# Mutating a minibinder against an ArnR1-like winged helix-turn-helix protein

The binder covered a largely hydrophobic surface on an ArnR1-like winged helix-turn-helix domain-containing protein from Sulfolobaceae. One of its two helices lay mainly across the target's strands and neighboring loops, and the other mainly against the target's helices. All structures and binding effects described here were computed, and none was measured.

Target sequence: MLQLAQNGIRKTSLMAGARISFDLLKKYLSLLEAWNLIEEKDRMLYLTPKGIMALNLLNRLASIKEEEARLEREIEELIPVSEVAPQSPLDRVKEILARNRISYREINNSVFVANLEICEENDCRKGYIFVSRPRVILGKKFLVYSDGKRVQILKNDESSIKRILGIELAHQ

Starting binder, 72 residues: MSKKEKREEEEEEEEERRRFFRRLLNKDARAQLEMIANNKKLSEEAKKLLRLLVKVMVYILYREQVEKLKKQ

Each trial was built on and compared with the reference, the best design up to that point. Mutations always refer to the binder.

## Trial 1: L25R

Computed binding went down with L25R. In the first helix, leucine had rested against target F130, whereas arginine only grazed target I129. Binder F21 also lost target V144 and V151, suggesting that a long, charged side chain unsettled this hydrophobic cluster.

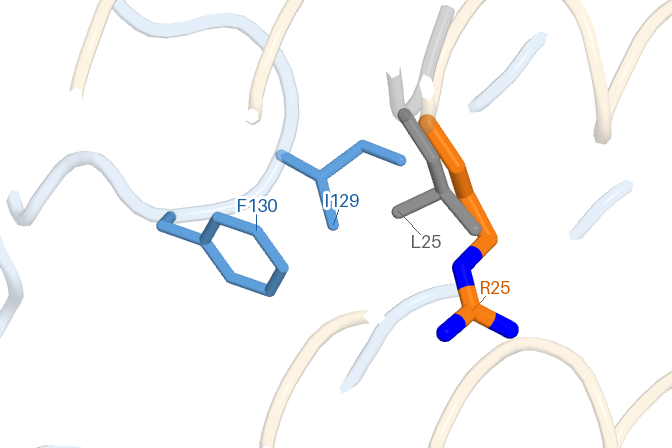
L25R near target I129 and F130, with the old side chain gray, the new one orange and target residues blue. Throughout, dashed lines are the polar contacts of just the one model drawn; some don't hold up in repeat predictions, and the text doesn't count them.

## Trial 2: L42T

L42T left computed binding about level. In the loop between the helices, threonine lay against target G17 just as leucine had. Nearby contacts shifted without net benefit, and the starting design remained the reference.

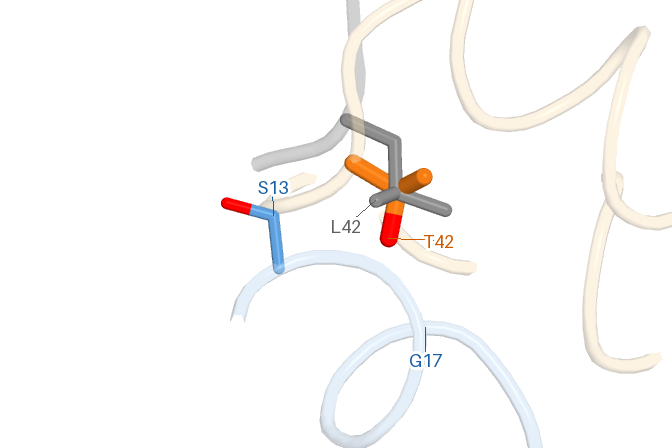
L42T beside target S13 and G17.

## Trial 3: L52I

The calculation was indifferent to L52I, in the second helix. Isoleucine kept target L47, G51 and L55 but gave up L32 and A54. This hydrophobic patch apparently tolerated a differently branched side chain, and leucine stayed.

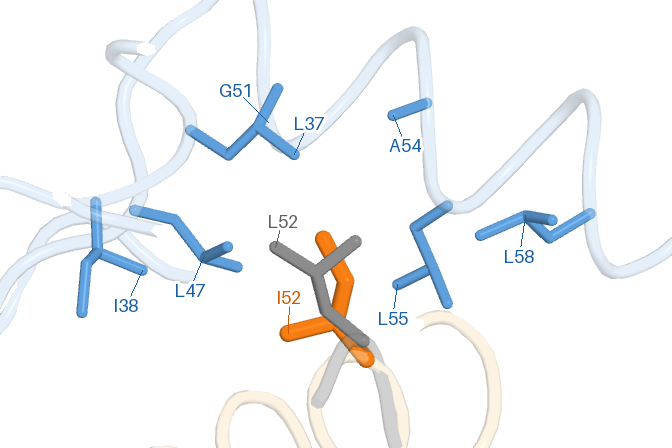
L52I among target residues including L47, G51, A54 and L55.

## Trial 4: N26L

With N26L, computed binding went up. Asparagine, in the first helix, had hardly reached target K65, while leucine settled against it, plausibly using the lysine's hydrocarbon stem as a nonpolar surface. Binder K27 also gained a hydrogen bond to the backbone of target E121. This design became the reference.

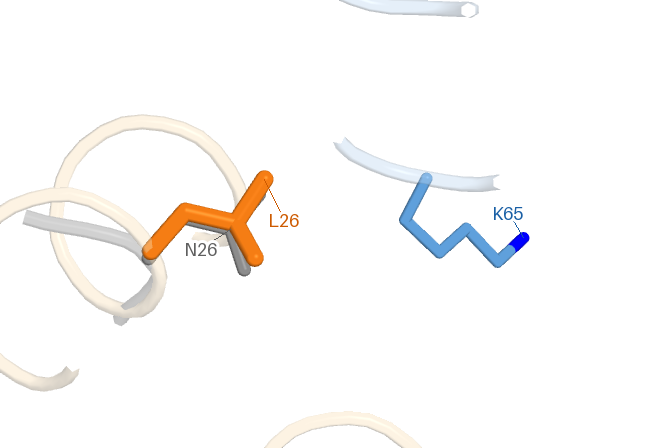
N26L next to target K65.

## Trial 5: L25M, L49F and L61F

Together, L25M, L49F and L61F were strongly disfavored by the calculation. M25 kept target F130 and added I129. In the second helix, F49 traded target I38 for Y46 and L47, and F61 added target Y28. Binder L42 and E45, however, lost target G17 and I9, respectively. The aromatic rings may have crowded the interface, but no mutation could be singled out.

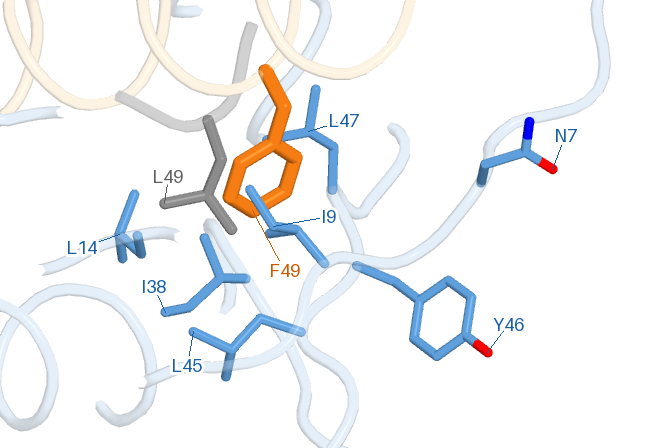
L49F among target I9, L14, I38, L45, Y46 and L47.

## Trial 6: R22K, N39Q and Y59V

Computed binding fell with R22K, N39Q and Y59V. In the first helix, K22 kept the salt bridge to target E68 but lost the one to E72, though it also escaped the like charge of target K65. Loop residue Q39 lost the hydrogen bond to the backbone of target G17. In the second helix, V59 only brushed target L58, where tyrosine had covered L58 and L61. Any of these losses could have contributed.

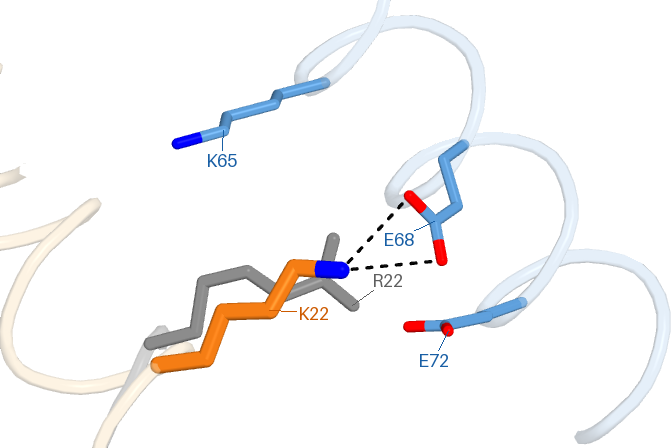
R22K near target K65, E68 and E72.

## Trial 7: M57Y

The calculation disfavored M57Y, in the second helix. Tyrosine retained methionine's contacts with target I20 and Y28 and added F130, while binder L50 lost target A18. A rigid ring may have fitted less comfortably than flexible methionine, although the contacts did not settle this.

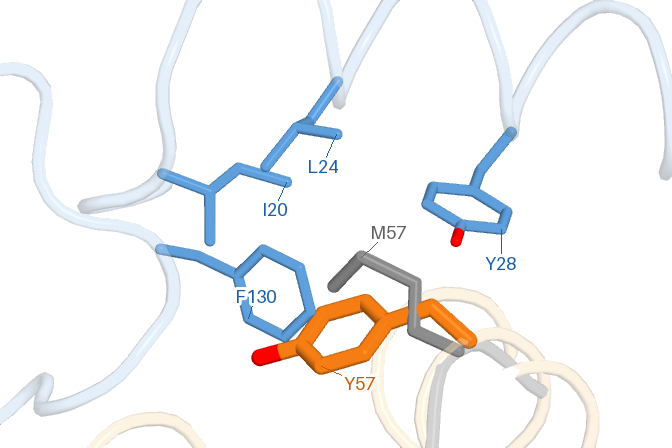
M57Y with target I20, L24, Y28 and F130.

## Trial 8: F20N, R30Y and A46E

F20N, R30Y and A46E sent computed binding sharply down. In the first helix, F20 had spanned target E121, G139, F142, L143 and V144, but asparagine reached only F142. Y30 replaced a salt bridge to target E66 with packing there and a hydrogen bond to the backbone of target A62. In the second helix, E46 kept target I9 and added a hydrogen bond to S13. Losing the phenyl ring's broad coverage was a plausible cause, though it was not tested alone.

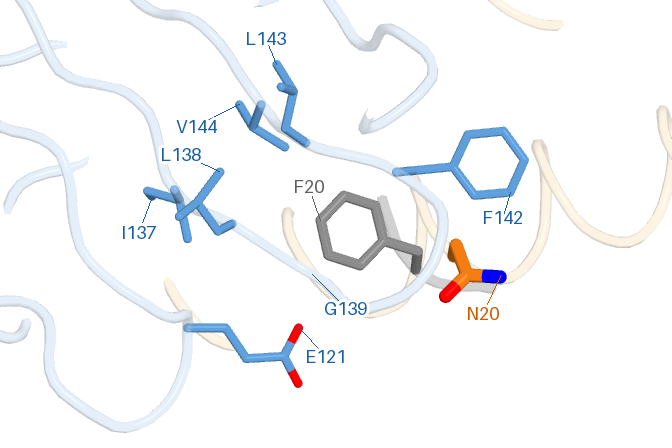
F20N amid target residues including E121, G139, F142, L143 and V144.

## Trial 9: R51Q

Computed binding held steady with R51Q. Both side chains only skimmed target L55 from the second helix, so the charge here seemed to matter little. The reference kept arginine.

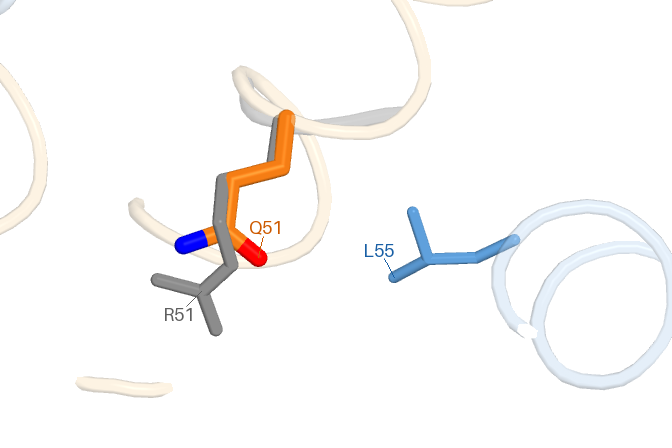
R51Q near target L55.

## Trial 10: E16D

E16D was neither favored nor disfavored by the calculation. The shorter aspartate, in the first helix, stopped lying along target K141 but preserved the salt bridge to it, which may have been enough. Glutamate was retained.

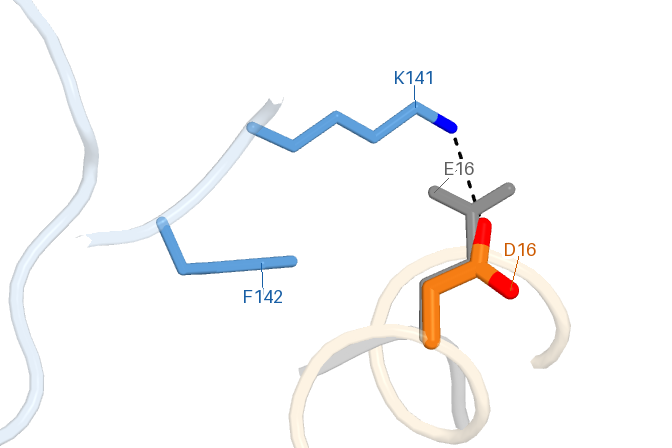
E16D beside target K141 and F142.

## Trial 11: E13D, K27Y and A46T

Combining E13D, K27Y and A46T made little difference to computed binding. In the first helix, D13 gave up target F142 and moved its salt bridge from target K155 to K141. Y27 exchanged a hydrogen bond to the backbone of target E121 for packing and a hydrogen bond with K126. T46 still met target I9. Gains and losses may have cancelled, and none of these mutations was kept.

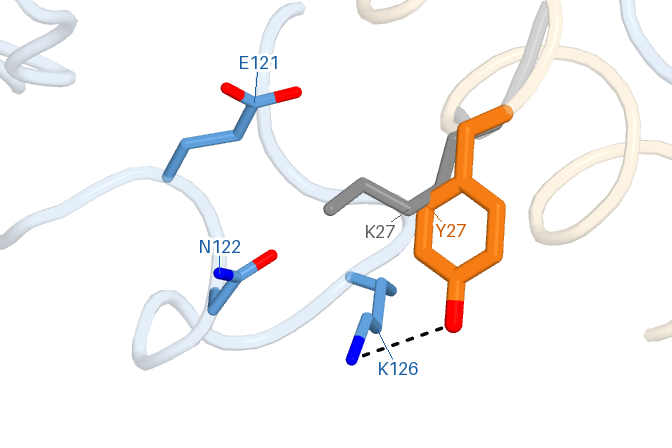
K27Y near target E121, N122 and K126.

## Trial 12: M57P

Computed binding dropped with M57P. Proline kept target Y28 and reached F130 but lost I20, and binder L52 lost target G51. Lacking a backbone amide hydrogen, proline may have distorted the second helix. As with tyrosine, reaching F130 from here brought no net gain.

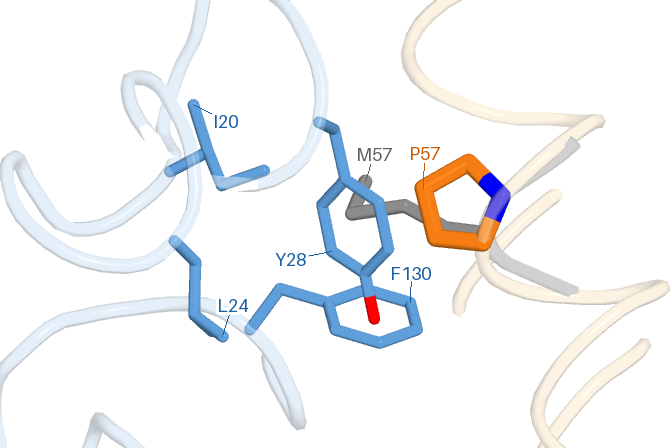
M57P with target I20, L24, Y28 and F130.

## Trial 13: L25F

L25F was disfavored by the calculation. Phenylalanine left target F130 for I129, V144 and V151, while binder F21 lost those same two valines, as it had with L25R. Charged or aromatic, a larger residue at position 25 seemed to disturb its neighbor.

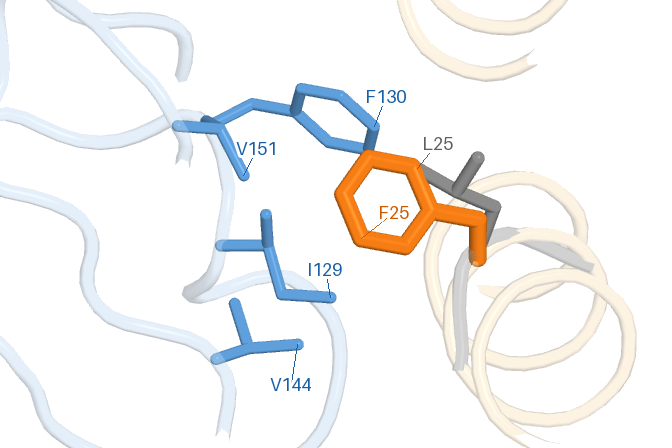
L25F among target I129, F130, V144 and V151.

## Trial 14: D28E

The calculation favored D28E, in the first helix. Glutamate preserved the hydrogen bonds to the backbone of target G127, Y128 and I129, and its packing moved from G127 and I129 to K126 and I129. Binder K27 formed a salt bridge with target E121, though binder E13 lost its bridge to target K155. The extra methylene may have let the carboxylate meet the loop more comfortably. The new reference carried N26L and D28E.

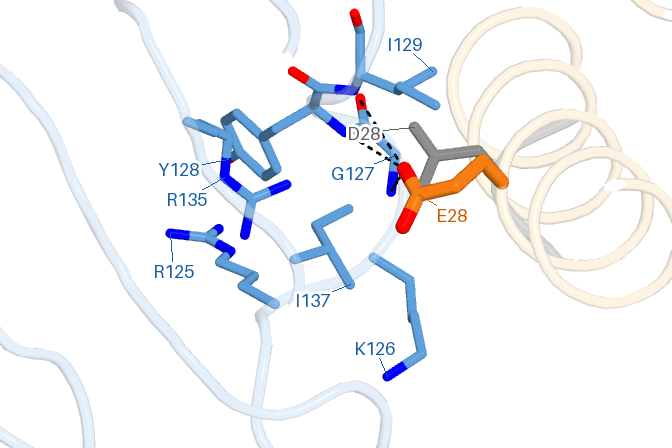
D28E beside the target loop containing K126, G127, Y128 and I129.

## Trial 15: R17M, K55H and I60V

Computed binding rose with R17M, K55H and I60V. In the first helix, M17 lay against target F142 and I153 as arginine had, without bringing a charge to that nonpolar patch. In the second, H55 kept target L58 and N59 but lost the hydrogen bond to N59, and V60 kept target Y28 and W35. Elsewhere, binder L26 gained target A62 while binder F20 lost target V144. The contacts did not reveal which mutation helped, and all three entered the reference.

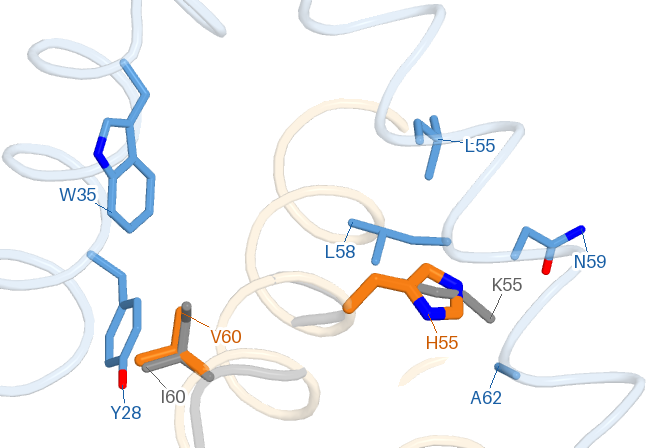
K55H and I60V near target Y28, W35, L58 and N59.

## Trial 16: A37S

A37S had no appreciable effect on computed binding. Neither side chain made a lasting target contact from this first-helix position, and alanine was kept.

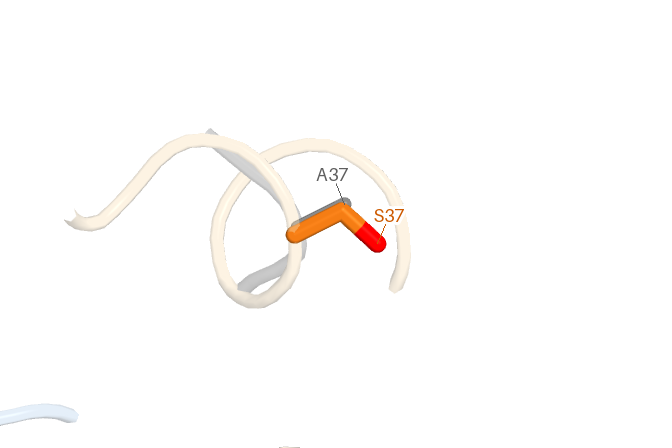
A37S, with no target residue close enough to be drawn.

## The resulting design

The best design came from trial 15 and carried R17M, N26L, D28E, K55H and I60V. The calculation strongly favored it over the start and modelled its interface with confidence.

Final sequence: MSKKEKREEEEEEEEEMRRFFRRLLLKEARAQLEMIANNKKLSEEAKKLLRLLVHVMVYVLYREQVEKLKKQ

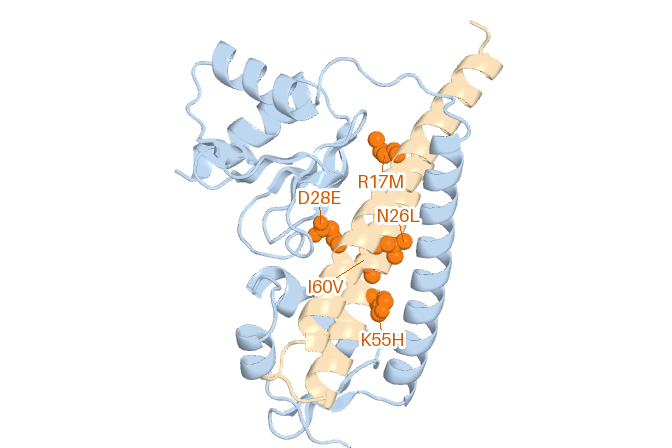
The final complex, with the target pale blue, the binder pale orange and side chains that differ from the start as orange spheres.

## What this target wants from a binder

The predictions favored well-fitted hydrophobic side chains on both helices. On the first, binder M17, F20, F21 and L24 covered the target patch formed by I137, F142, L143, V144, V151 and I153. On the second, binder L49, L50, L52 and L53 met the aliphatic surface around target L14, L32 and L47, while M57 and V60 flanked target Y28. Several of these positions were never varied, so their roles rested on modelled contacts alone.

The individually supported gains were leucine at binder position 26, against target K65, and glutamate at 28, hydrogen-bonded to the backbone of target G127 through I129. Binder E16, K27 and R30 supplied complementary charges for target K141, E121 and E66, respectively.

The predictions favored keeping leucine at 25 and methionine at 57, avoiding arginine or phenylalanine at the former and tyrosine or proline at the latter. Combined mutations also counseled caution about a small polar residue at 20 and aromatic rings at 49 and 61. Positions 16, 37, 42, 51 and 52 tolerated the substitutions tried, without predicted benefit.